# Designing a minibinder for a Cryptosporangium finger-like domain protein

The target is the MJ0042 family finger-like domain-containing protein from Cryptosporangium.

Target sequence: MNSVDIEETDYAYVDGNAAAGPLQEVLAVEPTTVRGECSSCGRTSMLADTRVYLGGPGLVMRCRGCGSELMSLVSTPGVTRLDVSGISCLSFTTTDD

Starting binder sequence: QNFWLKIKPSDLLNFWYKIEDEIKKKSKKDAKIAIKLFRKFKKKYGLSKKELKALADYMKDYLKEYIENFKENNYEKYFNEIIKKALA

Predicted structure:
């Protein structure tokens, strides 16, 4: 019996800034300075420019260009997991000027 | 003991969204859908009844905190009946 997948257009979404708090709890960097390359379409964008679906014990972040999943973050008893399999490259910028 | 590690994060979230939505609807028709979703998820990941119960209890604790009037609108009783049937 196949699982029923939720169409991304069936749920409200917000921009990627909504993931900053949750991601900062698991990363040592400020997530708003991070760029991600989508494994599916190759588009690179700031994580702030992604679509984030909040709910349950976590979030799903999707590429704004093709809709593919970039990341998912889930907090469960005893473990928090960040799945980055949809990102081919994470780039971090340093502050200058 | 840590069966959470074998569950793909996006699958858990997708399952969670669907169950939460069915619970909010609180209808007889949607109870059958929710029961089927639990049974399908159990089979997909090879969860024991004890593990499925632990998953369900974690969801219930979350729903108590994040759905207004969860206890006062009998959503908890409805959820418990769904789980009892899914574990049968």
């Amino acid at each position: 019996m196949n699982s029923v997948d939720i169409e991304e257009t069936d749920y409200a979404y917000v921009d990627g800034n909504a993931a900053a708090g949750p991601l900062q709890e698991v990363l040592a960097v400020e997530p708003t300075t991070v760029r991600g390359e989508c494994s599916s379409c190759g588009r690179t964008s700031m994580l702030a420019d992604t679509r984030v679906y909040l709910g349950g014990p976590g979030l799903v972040m999707r590429c704004r260009g093709c809709g593919s999943e970039l990341m998912s973050l889930v907090s469960t008893p005893g473990v928090t997991r960040l799945d980055v399999s949809g990102i081919s490259c994470l780039s971090f910028t340093t502050t200058d000027d | 003991q840590n069966f959470w590690l074998k569950i793909k994060p996006s699958d858990l979230l997708n399952f969670w969204y669907k169950i939460e939505d069915e619970i909010k609807k609180k209808s007889k028709k949607d109870a059958k859908i929710a029961i089927k979703l639990f049974r399908k998820f159990k089979k997909k990941y090879g969860l024991s009844k004890k593990e499925l119960k632990a998953l369900a209890d974690y969801m219930k604790d979350y729903l108590k905190e994040y759905i207004e009037n969860f206890k006062e609108n009998n959503y908890e009783k409805y959820f418990n009946e769904i789980i009892k049937k899914a574990l049968a």

All structures and effects on binding here are a structure prediction model's guesses, presumably reasonable but not measured.

## Trial 1: L5E

Binder loop residue L5 rests against target V79 and hydrogen bonds through its backbone to target R81. What does glutamate do here?

Prediction: Modelled binding is about unchanged. E5 keeps both contacts and also lies against R81. The backbone bond, which either residue can make, probably matters more than the side chain. The starting design remains the parent sequence, the best so far and the basis for the next trial.

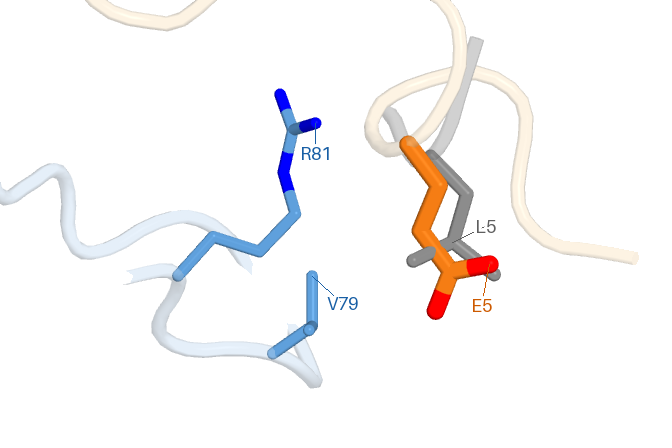
L5E, with the old side chain in gray, the new one in orange, and target V79 and R81 in blue. Dashes in these pictures mark polar contacts in a single prediction; the text follows the consensus of the predictions, so the two can differ.

## Trial 2: S10T

S10, in the binder's first helix, only grazes target E69 and S72. Does threonine's extra methyl group matter?

Prediction: The substitution is computed to be roughly neutral and is not kept. T10 hydrogen bonds to both target residues, but such bonds may do little more than replace bonds to water.

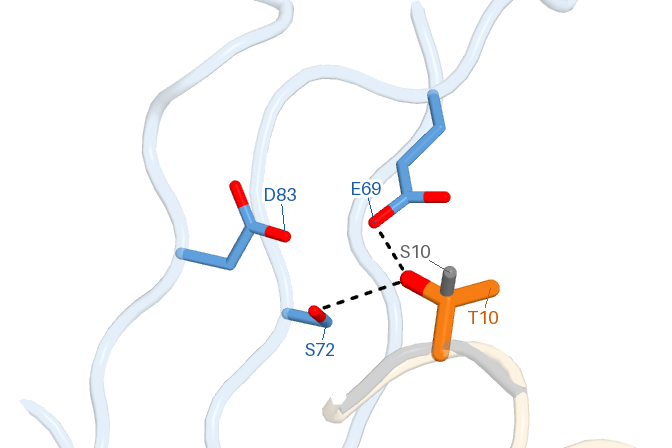
S10T beside target E69, S72 and D83.

## Trial 3: K36L

K36, in the binder's second helix, makes no lasting target contact. What if it becomes leucine?

Prediction: The modelled interaction stays much the same, and the parent sequence stands. L36 does not engage the target either, which probably explains the indifference.

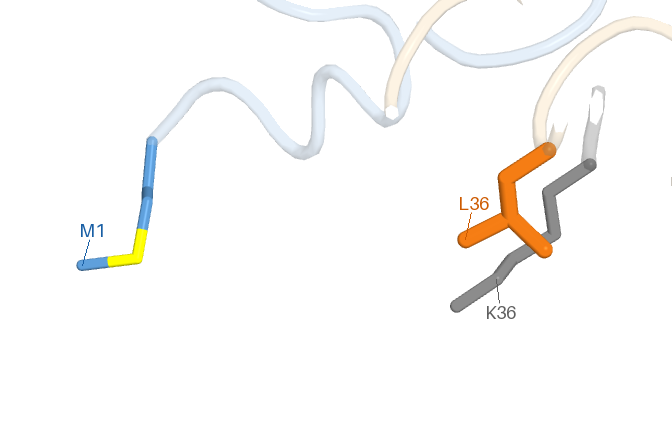
K36L with target M1.

## Trial 4: N14F

N14, in the binder's first helix, touches target I6 and hydrogen bonds to the target backbone at V4 and I6. How does phenylalanine compare?

Prediction: The variant is predicted to bind more tightly and becomes the parent sequence. F14 lies against target E8, Y11, Y53, V60 and R62. Burying a nonpolar ring among tyrosines and a valine likely outweighs the lost hydrogen bonds.

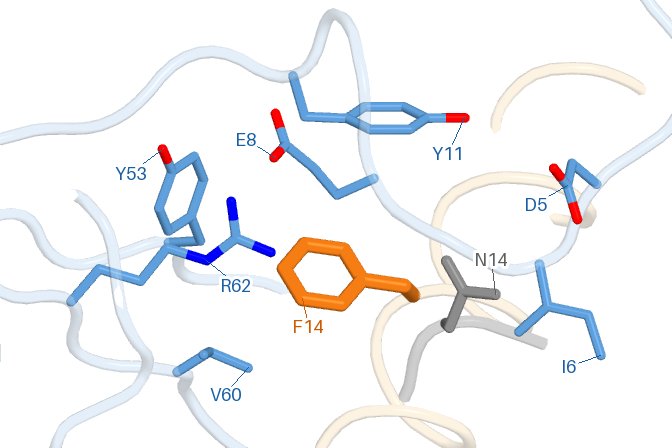
N14F among target I6, E8, Y11, Y53, V60 and R62.

## Trial 5: F14N + I35V + I83V

Binder F14 covers the patch around target Y11, Y53 and V60, while binder I35 and I83, in the second and fourth helices, have no regular target partners. What follows from restoring asparagine and shortening both isoleucines?

Prediction: The combination is computed to be unfavorable and is dropped. N14 only brushes target I6. Losing the ring is the likely cause, given trial 4, though the valines could affect the binder's own packing.

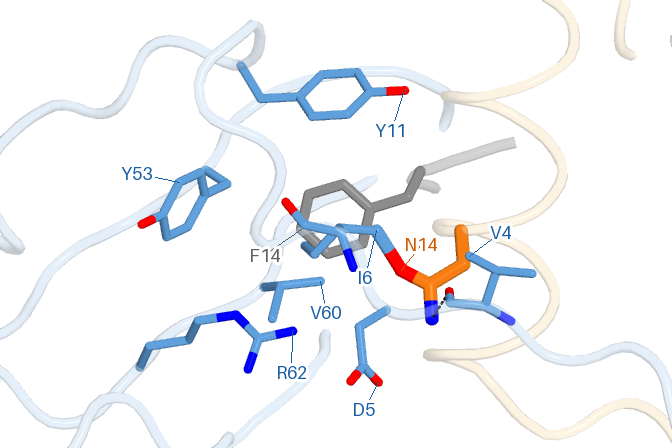
F14N near target I6, Y11, Y53 and V60.

## Trial 6: F14H

What happens when histidine, another flat ring, replaces binder F14 against target Y11, Y53 and V60?

Prediction: The modelled interaction gets weaker, so F14 stays. H14 trades that packing for a hydrogen bond to target E69, and binder Y62 loses its bond to target G56. The patch seems to prefer a hydrophobic ring to a polar one.

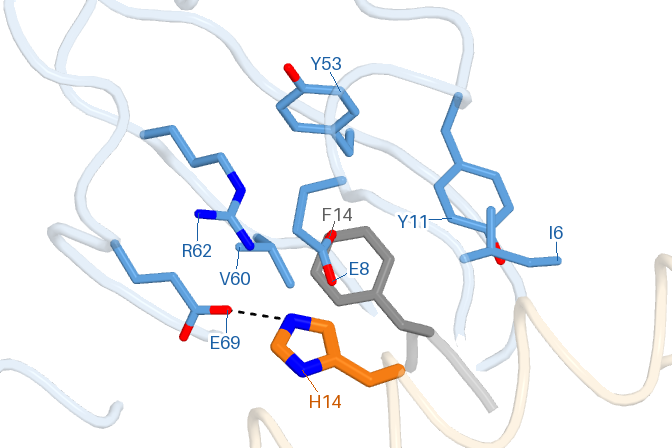
F14H with target Y11, Y53, V60 and E69.

## Trial 7: W4Y + Y17R + I33K + Y58F

Binder loop residue W4 lies on target T76 and P77. First-helix Y17 contacts target Y11 and Y53 through G55, and second-helix I33 skims target V4. Third-helix Y58 meets target P57, T76 and P77 and bonds to the S75 backbone. What comes of changing all four?

Prediction: Together they are predicted to strengthen binding, and all enter the parent sequence. Y4 and F58 preserve the packing, though F58 lacks the S75 bond, and K33 has no lasting contact. R17 touches target Y11 and G55 and bonds to the backbone of A12 and L54. Arginine's hydrogen bond donors may suit this exposed backbone, but no substitution is isolated here.

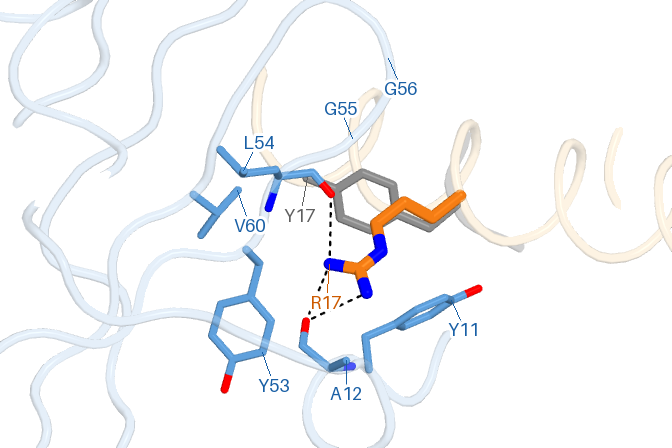
Y17R beside target Y11, A12, Y53, L54 and G55.

## Trial 8: Y62W

Y62, in the binder's third helix, covers target G56 and P57 and hydrogen bonds to the G56 backbone. Does tryptophan make a difference?

Prediction: Computed binding hardly moves, and Y62 is retained. W62 covers the same residues without the bond, while binder F14 and R17 each lose some packing. The larger ring may offset those losses.

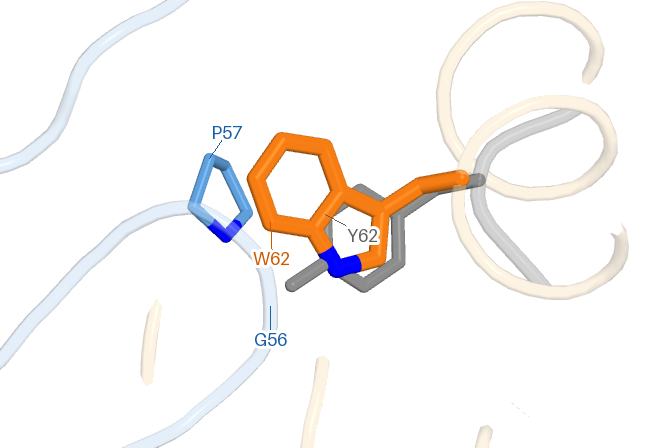
Y62W against target G56 and P57.

## Trial 9: Y4N + P9G + D11L + F15R

Binder Y4 sits on target T76 and P77, and P9, at the start of the first helix, sits on target V74, R81 and D83. Binder D11 and F15, in the same helix, have no consistent target contacts. How does replacing all four play out?

Prediction: This variant is predicted to bind far more weakly and is discarded. It cannot be placed reliably on the target, so its contacts are unknown. Removing the rings at 4 and 9 may cost packing, and glycine may loosen the start of the helix.

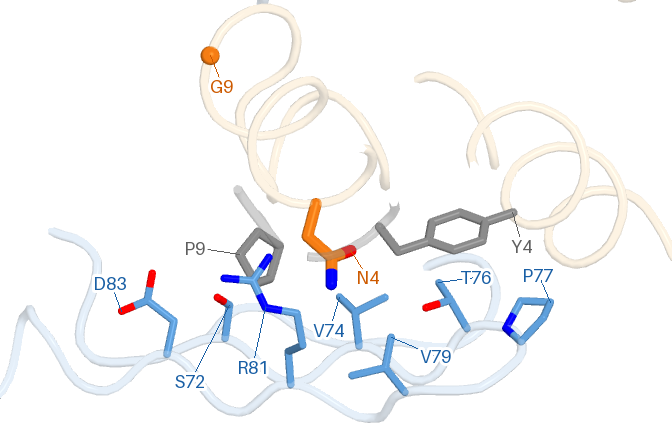
P9G and Y4N, laid onto the earlier design's pose, near target V74, T76, P77, R81 and D83.

## Trial 10: L12F + F58Y + K71R

Binder L12, in the first helix, just reaches target V74 and T76. Binder F58 contacts target P57, T76 and P77, while loop residue K71 has no target partner. What do these three substitutions do?

Prediction: The set is computed to be favorable and becomes the parent sequence. F12 settles against V74 and T76, Y58 regains the bond to the target S75 backbone, and R71 stays out of the interface. Fuller packing and the restored bond are both plausible contributors.

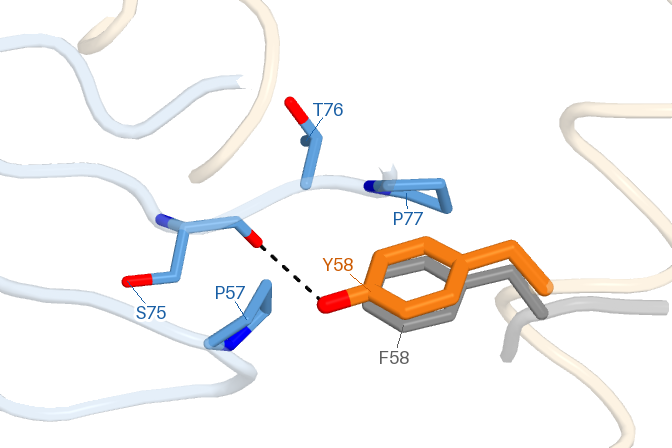
F58Y with target P57, S75, T76 and P77.

## Trial 11: R17F + K18E + Y62W

Binder R17 and Y62 bond to the target backbone at L54 and G56 respectively, and first-helix K18 lightly touches target I6 and Y11. What is the effect of two new rings and a reversed charge?

Prediction: The substitutions are predicted to weaken binding and are not kept. F17 lies along target Y11 and Y53 through G55, and E18's backbone bonds to Y11. The bonds to L54 and G56 disappear, as does the salt bridge from binder K8 to target E69. These polar losses may outweigh the added packing.

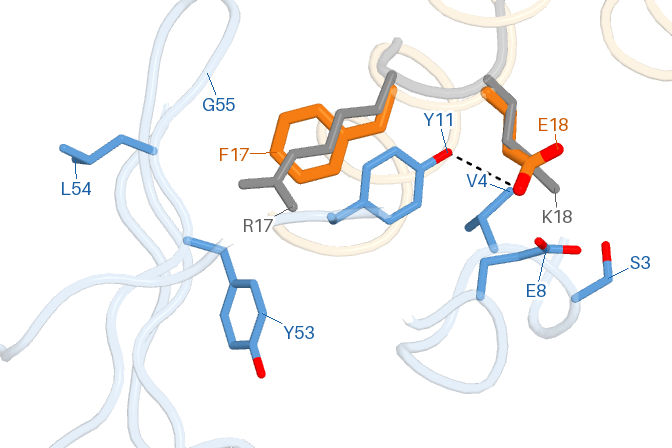
R17F and K18E near target Y11, Y53, L54 and G55.

## Trial 12: Y4W + R17Y + N74D

Binder Y4 contacts target T76 and P77, binder R17 contacts target Y11, L54 and G55, and binder loop residue N74 has no target partner. What if 4 and 17 return to their starting residues and 74 becomes aspartate?

Prediction: The modelled interaction gets much weaker, so the parent sequence stands. W4 adds contact with target V79, Y17 bonds to the backbone of G55 instead of L54, and D74 stays unengaged. Hydrogen bonds from binder N2 to target P77 and binder D21 to target Y11 vanish, which may contribute.

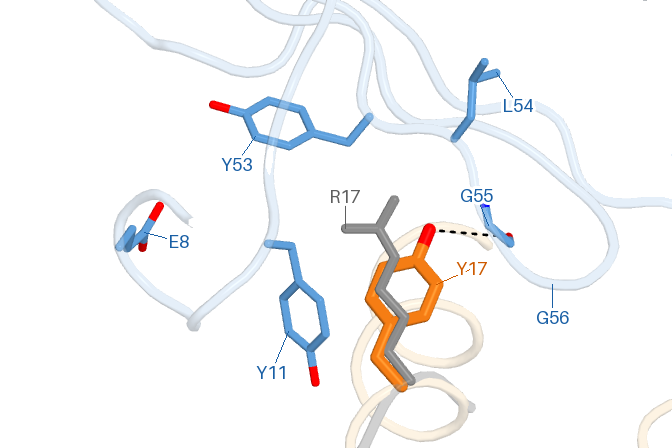
R17Y beside target Y11, L54 and G55.

## Trial 13: L13I + R17Q + L37H

Binder L13, in the first helix, nestles against target P57 through V60 and V74. Binder R17 bonds to target L54, and second-helix L37 has no lasting target contact. How do isoleucine, glutamine and histidine fare?

Prediction: The trio is computed to be unfavorable and is set aside. I13 loses P57, Q17 bonds to target A12 and L54 but leaves G55, and H37 remains unengaged. Binder K8 also loses its salt bridge. Isoleucine's branching may fit less well, though the effects cannot be separated.

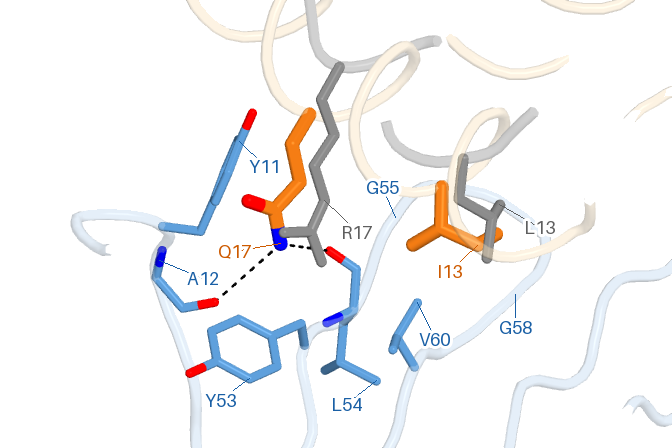
L13I and R17Q among target Y11, A12, L54, G58 and V60.

## Trial 14: W16A

W16, in the binder's first helix, lies over target G56 and P57. What happens when it is trimmed to alanine?

Prediction: The binder is predicted to bind more weakly, so W16 stays. A16 no longer holds contact with the target, and binder K8 and Y62 lose their bonds to target E69 and G56. A broad ring probably suits the glycine and proline surface in a way a methyl group cannot.

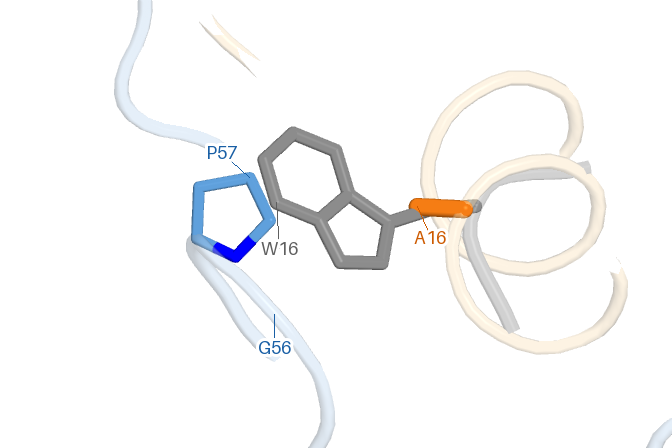
W16A over target G56 and P57.

## Trial 15: Y58M

Binder Y58 touches target P57, T76 and P77 and bonds to the S75 backbone. What does flexible methionine do in its place?

Prediction: The substitution is predicted to weaken binding and is dropped. M58 reaches the same packing partners without the hydrogen bond. Binder K8 loses its salt bridge, and binder Y62 loses P57. Since phenylalanine also lacked the bond in trial 7's favorable set, ring shape may matter too.

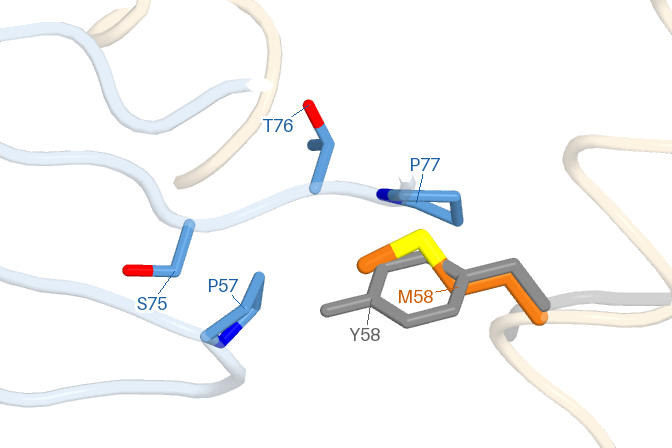
Y58M near target P57, S75, T76 and P77.

## Trial 16: Y4F + L13R + F14I

In the parent sequence, Y4 rests on target T76 and P77, L13 on target P57 through V60 and V74, and F14 on target I6, E7, E8 and Y11. What results from changing all three?

Prediction: The combination is computed to be strongly unfavorable and is discarded. F4 keeps its contacts, while I14 retains only E8. R13 gains a salt bridge to target E8 and bonds to the target backbone at Y53, G55 and G58. Those gains probably cannot repay burying a charge beside nonpolar residues and losing the ring at 14.

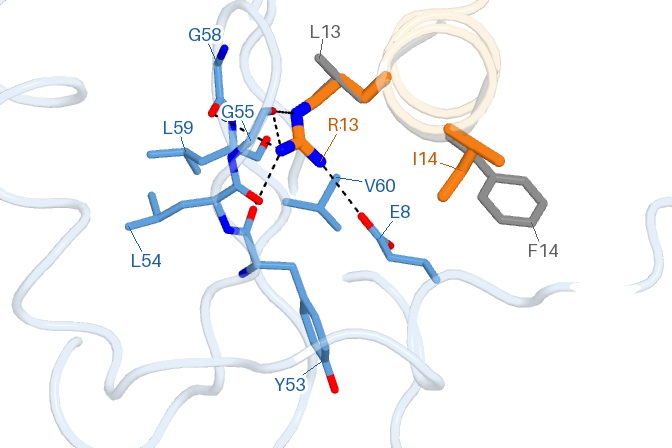
L13R and F14I with target E8, Y53, G55, G58, L59 and V60.

## Trial 17: N2Y + S10Y + A34V

Binder loop residue N2 bonds to the target P77 backbone, binder S10 bonds to target E69, and second-helix A34 has no target partner. How do larger residues at each position behave?

Prediction: The variant is predicted to bind much more weakly and is not kept. Neither Y2 nor V34 engages the target. Y10 contacts target E8, V60 and E69 and bonds to R62, but binder K8 loses its salt bridge and F14 loses target Y11. Crowding at 10 and the missing P77 bond are possible causes.

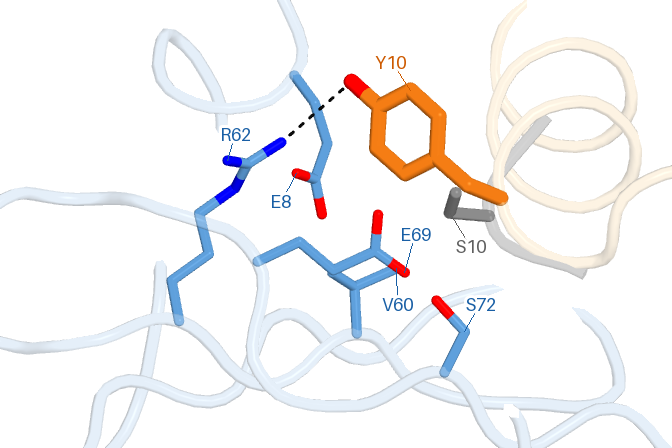
S10Y among target E8, V60, R62 and E69.

## Trial 18: L5I + I7D + R17W + K33L

Binder loop residues L5 and I7 bond through their backbones to target R81. Binder R17 bonds to target L54, and K33 grazes target M1. What do these four substitutions add up to?

Prediction: They are predicted to weaken binding greatly, and none is carried forward. I5 keeps its bond, while D7 swaps its own for a salt bridge to R81. W17 spreads over target Y11, Y53, G55 and V60, bonding to G55, and L33 brushes target V4. Binder N2 loses its bond to target P77 and Y4 its packing, suggesting that the loop shifts out of place.

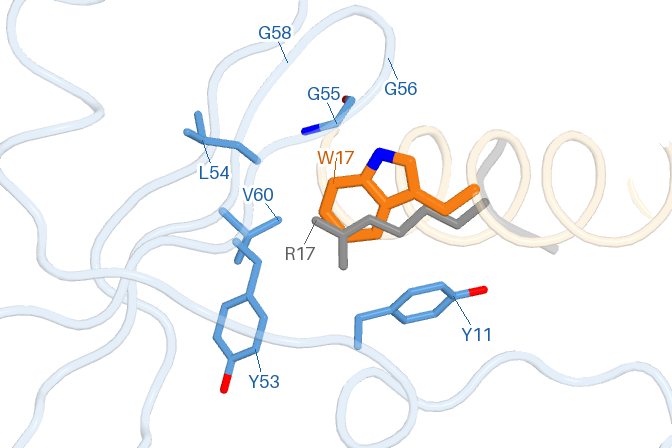
R17W near target Y11, Y53, G55 and V60.

## Trial 19: R17Y

Binder R17 touches target Y11 and G55 and bonds to the L54 backbone. What does tyrosine do with nothing else changed?

Prediction: The modelled interaction gets weaker, so R17 stays. Y17 contacts target Y11, L54 and G55 and bonds to the backbone of Y53 and G55, so the contacts alone do not explain the loss. Arginine's charge may suit this acidic target. The larger drop in trial 12 suggests that Y4W or N74D added to the cost there.

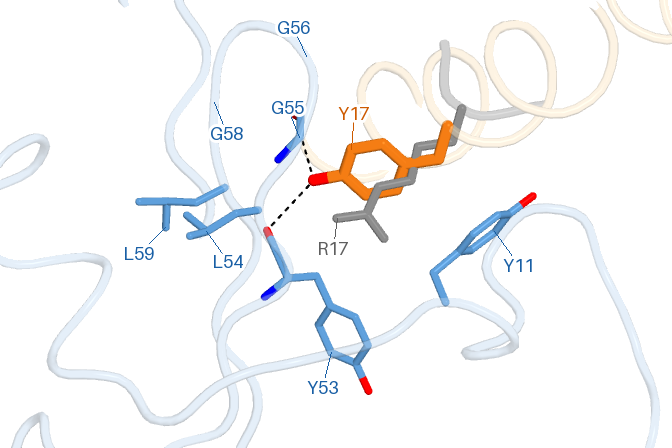
R17Y with target Y11, Y53, L54 and G55.

## What this target wants from a binder

The best design comes from trial 10 and is predicted to bind far more tightly than the start, with a confidently modelled interface. It carries W4Y + L12F + N14F + Y17R + I33K + K71R.

Final binder sequence: QNFYLKIKPSDFLFFWRKIEDEIKKKSKKDAKKAIKLFRKFKKKYGLSKKELKALADYMKDYLKEYIENFRENNYEKYFNEIIKKALA

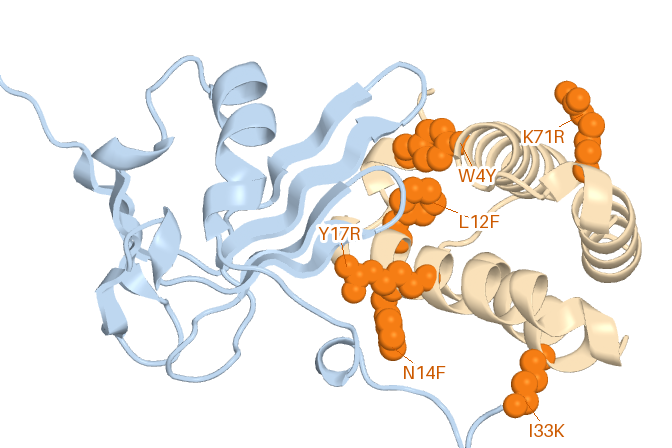
The final complex, with the target in pale blue, the binder in pale orange and side chains that differ from the start as orange spheres.

The predictions favor a largely nonpolar face on the binder's first helix. Single substitutions support phenylalanine at 14, near target Y11, and tryptophan at 16, over target G56 and P57. Binder P9, F12 and L13 extend this face around target V74, though they were changed only in combinations.

Around that face, the predictions favor side chains that both pack and bond to the target backbone: arginine over tyrosine at binder position 17, and tyrosine over methionine at 58. Position 62 accepts tyrosine or tryptophan. The binder's opening loop adds a ring at 4 against target T76 and P77 and backbone bonds from 5 and 7 to target R81. Binder K8 and a small polar residue at 10 meet target E69.

The predictions argue against polar residues at binder position 14 and against trimming W16. With less certainty, since other substitutions came along, they also disfavor charge at 7 or 13, glycine at 9 and bulk at 10. A new salt bridge or a bigger side chain tends to bring no predicted gain when it displaces existing contacts.